The C2 tensin-type domain of human cyclin-G-associated kinase poses a mixed chemical problem. The site combines aromatic rings, which favor burial, with aspartates and backbone groups that need polar partners once water is displaced. Here a series of nanobody variants is ranked against it. All structures and outcomes come from a structure prediction model, and none has been tested experimentally.

Target sequence: SKPILVRAVVMTPVPLFSKQRSGCRPFCEVYVGDERVASTSQEYDKMRDFKIEDGKAVIPLGVTVQGDVLIVIYHARSTLGGRLQAKMASMKMFQIQFHTGFVPRNATTVKFAKYDLDACDIQEKYPDLFQVNLEVEVE

Starting nanobody: DVQLVESGGGLVQPGGSLRLSCAASGRTSSILTMGWFRQAPGKEREFIGAIYLISGTTYYALSEKGRFTISRDNSKNTLYLQMNSLRPEDTAVYYCAAYERGRILSRSKAYWGQGTLVTVSS

In silico complex, binder last:
């Protein structure tokens, strides 16, 4: 199989994981085999908060992967009270698992329908038309 | 483990059609994706297309657009590749493959059949 540059994770529509069910503040971790090769986790305030009105939620990446790939997508929320500076909690939204050998050589996107995702509770929080697109460049 | 057995290969004339089958057995409940590949003599293995087993969504390599169709029979754990308008360039060993979700989040495994030969020739 050829290496693949993953440029972004795009969620359509925006998953409703905030307390007000108005959107989410997403980040992800990327694994190849057993090793984490990327994380987009940052300080809480530096991660984008997407609202349902945005239409989609996008996590930019720039990671090259090959072989057996797992991407775990989280929603970030701040800790209670706030004596604890910069501490945040996270809630797993879903994960994506694929092998780069199953990606066409000329693909620019890899699409996952809602039911193709390996996720806790995703069926309760997402509409049936929910989908995830990986924006990719096959190298 | 998962066992994959392809069948349906053979000799066919140019312009003809052929349907390949792939029977899956063993621990099939954890398979996420099944697909078809081929390898012509002296060439690299080439991806043809695949299906996500839960949604039933299919997708294909651009080079096979419109001539090949992937389908399945859920009751028999069988994947099909319908090949139409066959050309001599389609001569190859055709492989079925399955990608299994790992029981531990970071573990997964791809399985391959032994292949079935398709020869397109007068």
């Amino acid at each position: 199989s050829k290496p693949i540059l993953v440029r972004a994770v795009v969620m359509t529509p925006v998953p409703l994981f905030s307390k007000q069910r108005s959107g989410c503040r997403p980040f992800c971790e990327v694994y190849v085999g057993d090793e984490r090769v990327a994380s987009t986790s940052q300080e809480y305030d530096k991660m984008r908060d997407f609202k349902i009105e945005d239409g989609k939620a996008v996590i930019p990446l720039g990671v090259t992967v090959q072989g057996d790939v797992l991407i775990v997508i989280y929603h970030a929320r701040s800790t209670l009270g706030g004596r604890l500076q910069a501490k945040m909690a996270s809630m797993k939204m879903f994960q994506i698992q694929f092998h780069t050998g199953f990606v066409p050589r000329n693909a620019t996107t890899v699409k996952f329908a809602k039911y193709d995702l390996d996720a806790c509770d995703i069926q309760e929080k997402y509409p049936d038309l929910f989908q995830v697109n990986l924006e990719v460049e096959v190298e | 483990d998962v066992q994959l057995v392809e069948s349906g290969g053979g000799l066919v004339q140019p312009g003809g059609s052929l349907r390949l089958s792939c029977a899956a057995s063993g621990r099939t409940s954890s398979i996420l994706t099944m697909g078809w590949f081929r390898q012509a003599p002296g060439k690299e293995r080439e991806f043809i297309g695949a299906i996500y087993l839960i949604s039933g969504t299919t997708y294909y390599a651009l080079s096979e657009k419109g001539r090949f169709t992937i389908s399945r029979d859920n009751s028999k754990n069988t994947l099909y590749l319908q090949m139409n308008s066959l050309r001599p360039e389609d001569t190859a060993v055709y492989y079925c493959a399955a990608y299994e979700r790992g029981r531990i989040l970071s573990r997964s495994k791809a399985y391959w059949g032994q292949g079935t030969l398709v020869t397109v020739s007068s």

Residues are numbered sequentially along each chain, not by an antibody scheme. Each trial mutates the parent sequence, meaning the best design so far.

Q: What happens on changing the binder's tyrosine 99 to glutamate and leucine 105 to tyrosine, both in CDR3?

A: The predicted loss is large, and the parent sequence stays. Tyr99 lies against target residues Gln97, Phe98, His99 and Phe102 and hydrogen-bonds to Asp68, whereas Leu105 has no regular partner. The variant cannot be placed reliably, plausibly because it trades a well-packed ring for a negative charge near an aspartate.

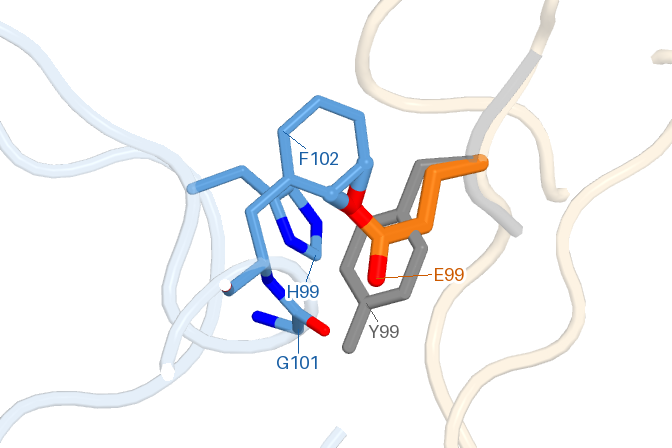
Tyrosine 99 to glutamate near target His99, Gly101 and Phe102, with the old binder overlaid on the new pose (old side chain gray, new orange, target blue). In every panel, a dashed line is a polar contact in that particular model; some don't hold up in repeat predictions, and the text doesn't count them.

Q: What about serine 29 to phenylalanine in CDR1, with leucine 105 to glycine and serine 108 to glycine in CDR3?

A: This is a better predicted binder and becomes the parent sequence. Gly108 hydrogen-bonds to target Asp68 through its backbone, replacing the serine's bond. Gly105 grazes target Asp34, Arg107 settles against target Gly33, and position 29 remains unengaged. The glycines may help the loop fit, though no mutation is tested alone.

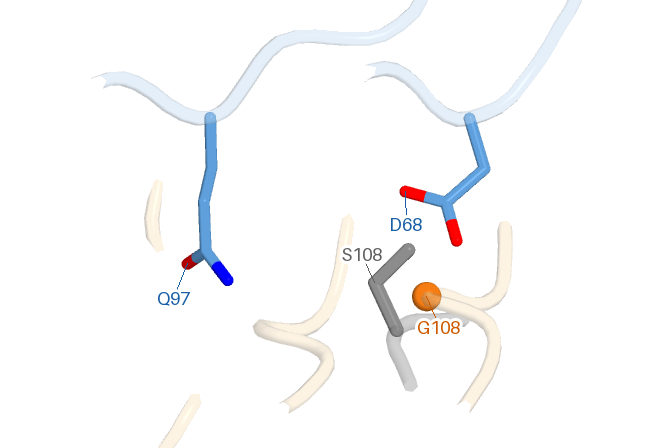
Serine 108 to glycine, with target Asp68 and Gln97.

Q: How do leucine 32 to serine in CDR1, isoleucine 54 to serine in CDR2 and glycine 105 to phenylalanine fare?

A: They are predicted to be neutral and are not kept. Ser54 hydrogen-bonds to target Asp116 and the Tyr115 backbone, and Phe105 meets target Tyr31. However, position 32 leaves target Gln97 and Ala97 leaves target Phe102, so gains and losses may cancel.

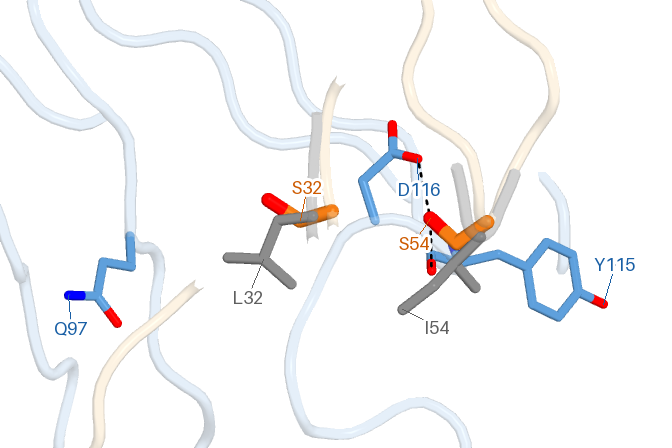
Isoleucine 54 to serine and leucine 32 to serine, with target Gln97, Tyr115 and Asp116.

Q: What follows from serine 55 to leucine and tyrosine 59 to alanine in CDR2, plus arginine 101 to tyrosine in CDR3?

A: The variant is predicted to bind far more weakly and is dropped. In the parent sequence, Ser55 hydrogen-bonds to target Asp116, Tyr59 bonds to the target's Phe102 backbone, and Arg101 forms a salt bridge with target Asp118. Replacing all three polar partners may explain why no dependable binding arrangement emerges.

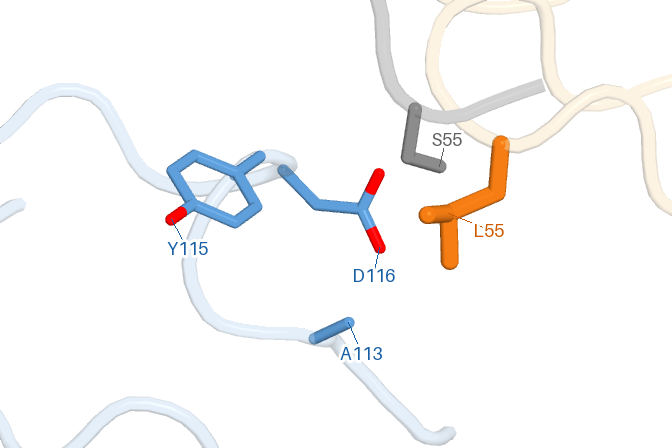
Serine 55 to leucine, with target Ala113, Tyr115 and Asp116.

Q: And tyrosine 52 to phenylalanine in CDR2, with arginine 103 to alanine and arginine 107 to serine in CDR3?

A: A large predicted loss leaves the parent sequence in place. Phe52 still rests against target Phe112 and Asp116 but, lacking the hydroxyl, loses the hydrogen bond to the target's Lys111 backbone. That may be the main cost, although the arginines' contacts with target Leu70 and Gly33 also fade.

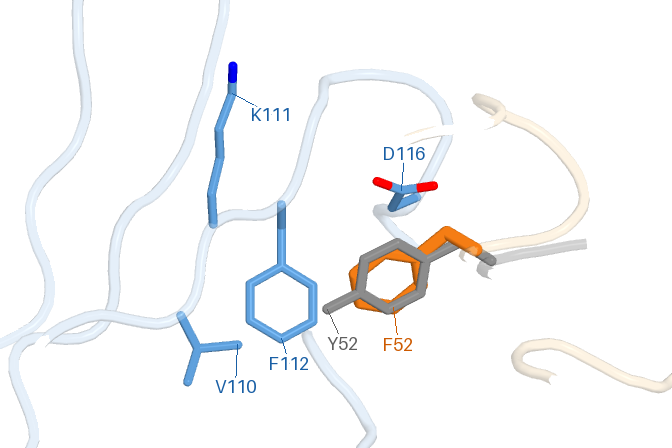
Tyrosine 52 to phenylalanine, with target Lys111, Phe112 and Asp116.

Q: What do leucine 32 to isoleucine and glycine 108 to serine do?

A: They give a poorer predicted binder, which is set aside. Ile32 keeps the contact with target Gln97, and Ser108 adds hydrogen bonds to target Asp68 and Gln97, while Arg107 shifts from target Gly33 to Asp34. These contacts do not explain the loss.

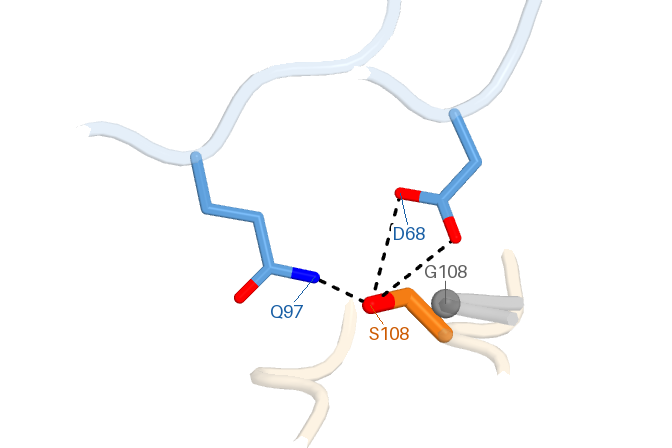
Glycine 108 to serine, with target Asp68 and Gln97.

Q: How does the binder respond to isoleucine 54 to arginine and arginine 107 to serine?

A: Predicted binding is essentially unchanged, so the parent sequence stays. Arg54 retains contact with target Tyr115 and adds a salt bridge to Asp118, and the Ser107 backbone bonds to target Asp34. Extra polar contacts may only repay the cost of shedding water.

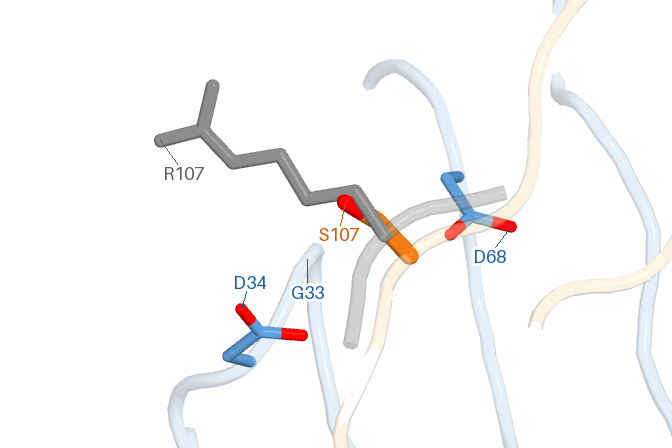
Arginine 107 to serine, with target Gly33, Asp34 and Asp68.

Q: What about tyrosine 52 to arginine with glycine 105 to leucine?

A: The pair is predicted to be beneficial and is carried forward. Arg52 preserves the tyrosine's bond to the target's Lys111 backbone and its packing against Phe112 and Asp116, and its positive charge may suit this acidic patch. Leu105 reaches target Tyr31 and the Ser55 backbone bonds to target Asp116, so the credit cannot be assigned.

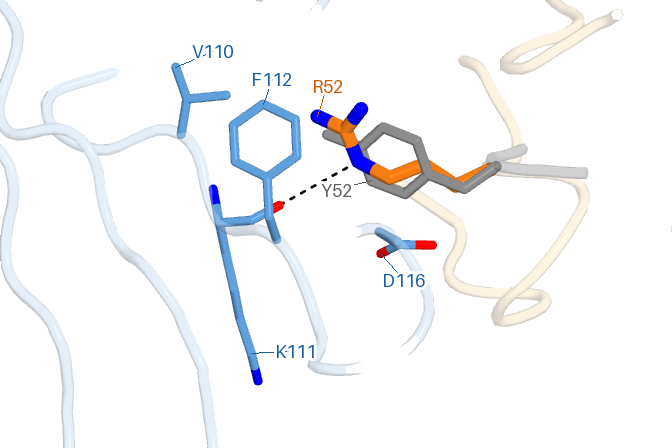
Tyrosine 52 to arginine, with target Lys111, Phe112 and Asp116.

Q: What comes of isoleucine 54 to leucine and leucine 105 to glycine?

A: This variant is predicted to bind more tightly and becomes the parent sequence. Leu54 only brushes target Tyr115 and Asp116, and Gly105 gives up target Tyr31 for a faint touch on Asp34. With less packing at both positions, the contacts leave the gain unexplained.

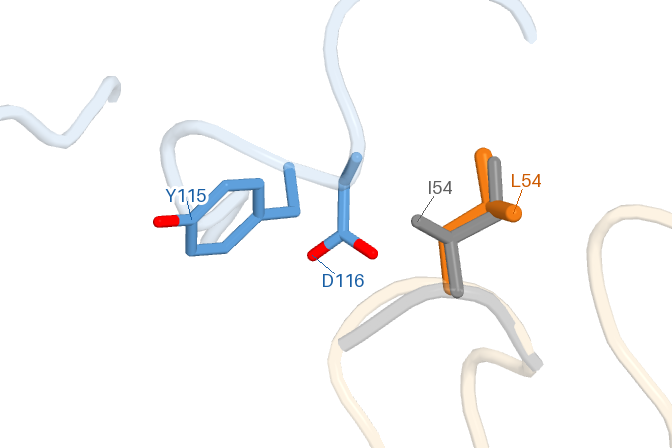
Isoleucine 54 to leucine, with target Tyr115 and Asp116.

Q: How do serine 55 to threonine and threonine 57 to lysine in CDR2 fare with glycine 108 to serine?

A: They are predicted to be strongly deleterious and are discarded. Thr55 meets target Tyr115 and still bonds to Asp116, but no longer through its backbone. Lys57 loses a light contact with target Ala113, while Ser108 again adds hydrogen bonds. A branched residue at 55 may displace CDR2, or CDR3 may prefer glycine at 108.

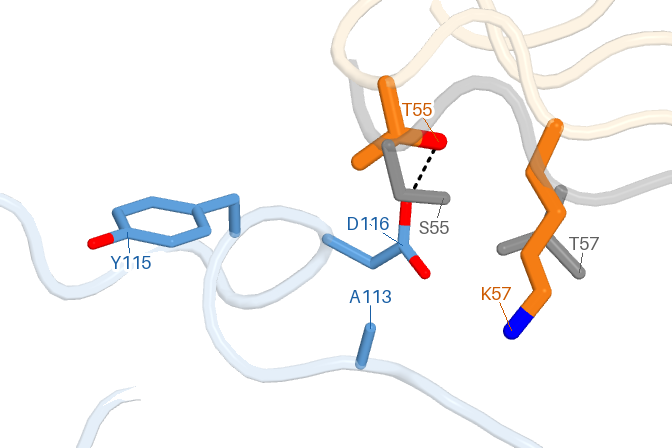
Serine 55 to threonine and threonine 57 to lysine, with target Ala113, Tyr115 and Asp116.

Q: And threonine 57 to serine with arginine 107 to serine?

A: The predicted effect is neutral, and neither is kept. Ser57 skims target Ala113 as threonine does. The binder's backbone at 106 and 107 bonds to target Asp34, perhaps offsetting lost packing against target Gly33 and Gln97.

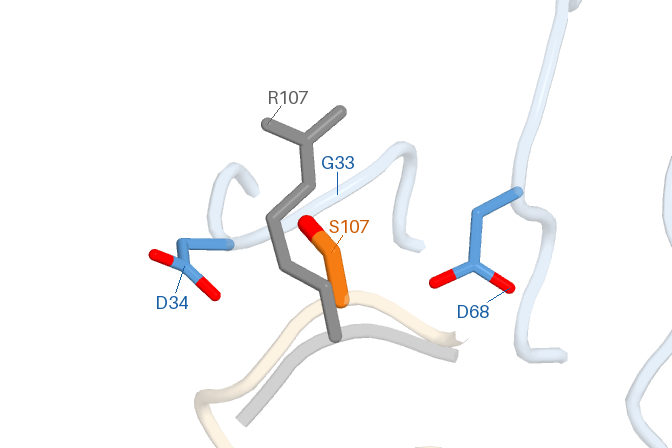
Arginine 107 to serine, with target Gly33, Asp34 and Asp68.

Q: What do arginine 52 to alanine and tyrosine 59 to leucine do?

A: They make a much poorer predicted binder, so the parent sequence stands. Ala52 hardly reaches target Asp116, while Leu59 still covers target Pro104. Neither side chain can hydrogen-bond, and losing the bonds to the target backbone at Lys111 and Phe102 probably contributes.

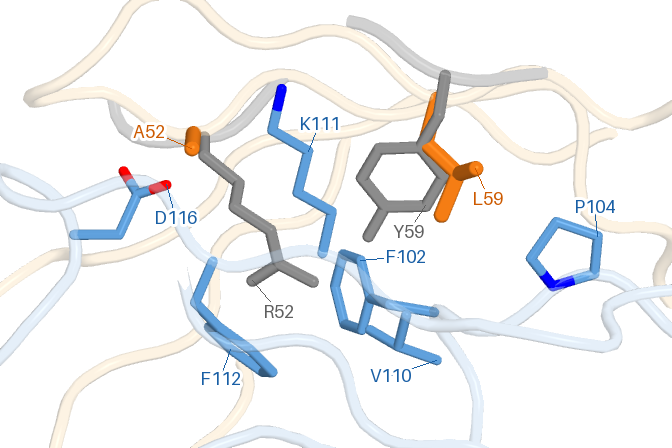
Arginine 52 to alanine and tyrosine 59 to leucine, with target Phe102, Pro104, Lys111 and Asp116.

Q: What follows from leucine 32 to asparagine, arginine 52 to histidine and glycine 105 to arginine?

A: The result is a predicted loss, and the mutations are dropped. Asn32 bonds to the target's Gln97 backbone, and Arg105 gains partners including a salt bridge to target Glu29. His52 bonds to target Asp116 but misses the Lys111 backbone, which may outweigh those additions.

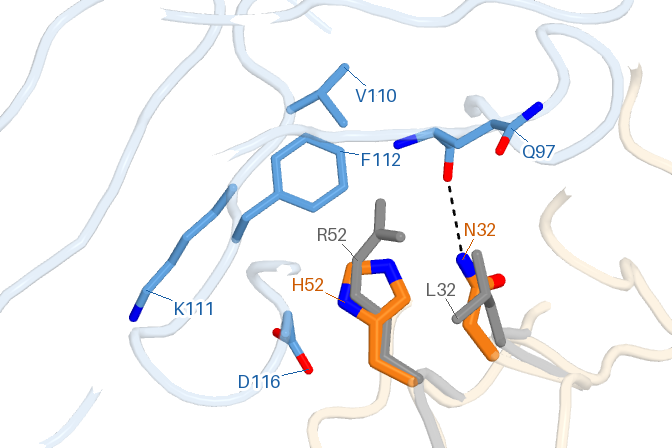
Arginine 52 to histidine and leucine 32 to asparagine, with target Gln97, Lys111, Phe112 and Asp116.

Q: What happens with arginine 52 to tyrosine and leucine 54 to arginine?

A: The variant is predicted to bind much more weakly and is not kept. Arg54 pairs with target Asp118, but this time Tyr52 misses the target's Lys111 backbone. Tyr59 takes over that bond and abandons target Phe102 and Pro104. Since Tyr52 and Arg54 coexist harmlessly in the seventh trial, the loss may reflect this rearrangement and the removal of the favored residues.

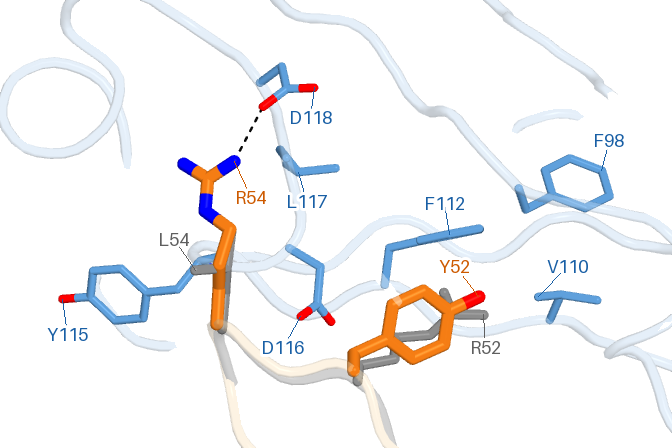
Arginine 52 to tyrosine and leucine 54 to arginine, with target Phe112, Tyr115, Asp116 and Asp118.

The best design overall comes from the ninth trial and is a far better predicted binder than the start. It carries Phe29, Arg52, Leu54, Gly105 and Gly108.

Final nanobody: DVQLVESGGGLVQPGGSLRLSCAASGRTFSILTMGWFRQAPGKEREFIGAIRLLSGTTYYALSEKGRFTISRDNSKNTLYLQMNSLRPEDTAVYYCAAYERGRIGSRGKAYWGQGTLVTVSS

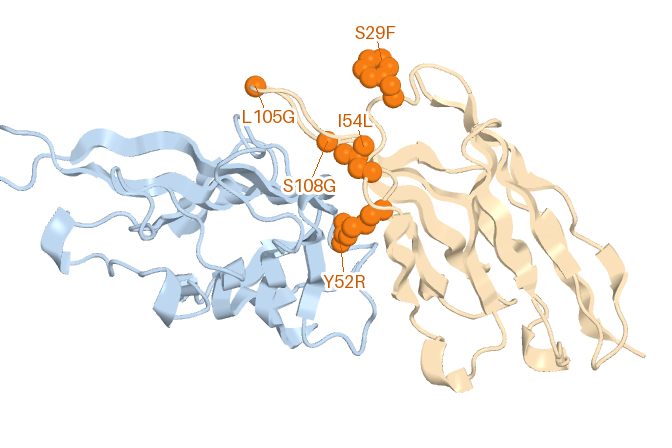
The final complex, with the target pale blue, the binder pale orange and side chains that differ from the start as orange spheres.

The predictions favor a binder that surrounds target Phe102 with aromatic rings, from framework Phe37 and Phe47 and from Tyr99, alongside the small Thr33 and Ala97. They also favor long hydrogen-bond donors that reach the target backbone, Arg52 at Lys111 and Tyr59 at Phe102. The target's aspartates are best met by a small, polar Ser55 at Asp116, a positive Arg101 at Asp118 and the Gly108 backbone at Asp68.

Binder positions 54, 105 and 107 appear more tolerant, although added salt bridges at 54 or 105 accompany no predicted gain. Because the mutations come in groups, each preference is an inference. The predictions argue against an acid at 99, bulkier residues at 55, serine at 108, and side chains at 52 or 59 that give up their bonds to the target backbone.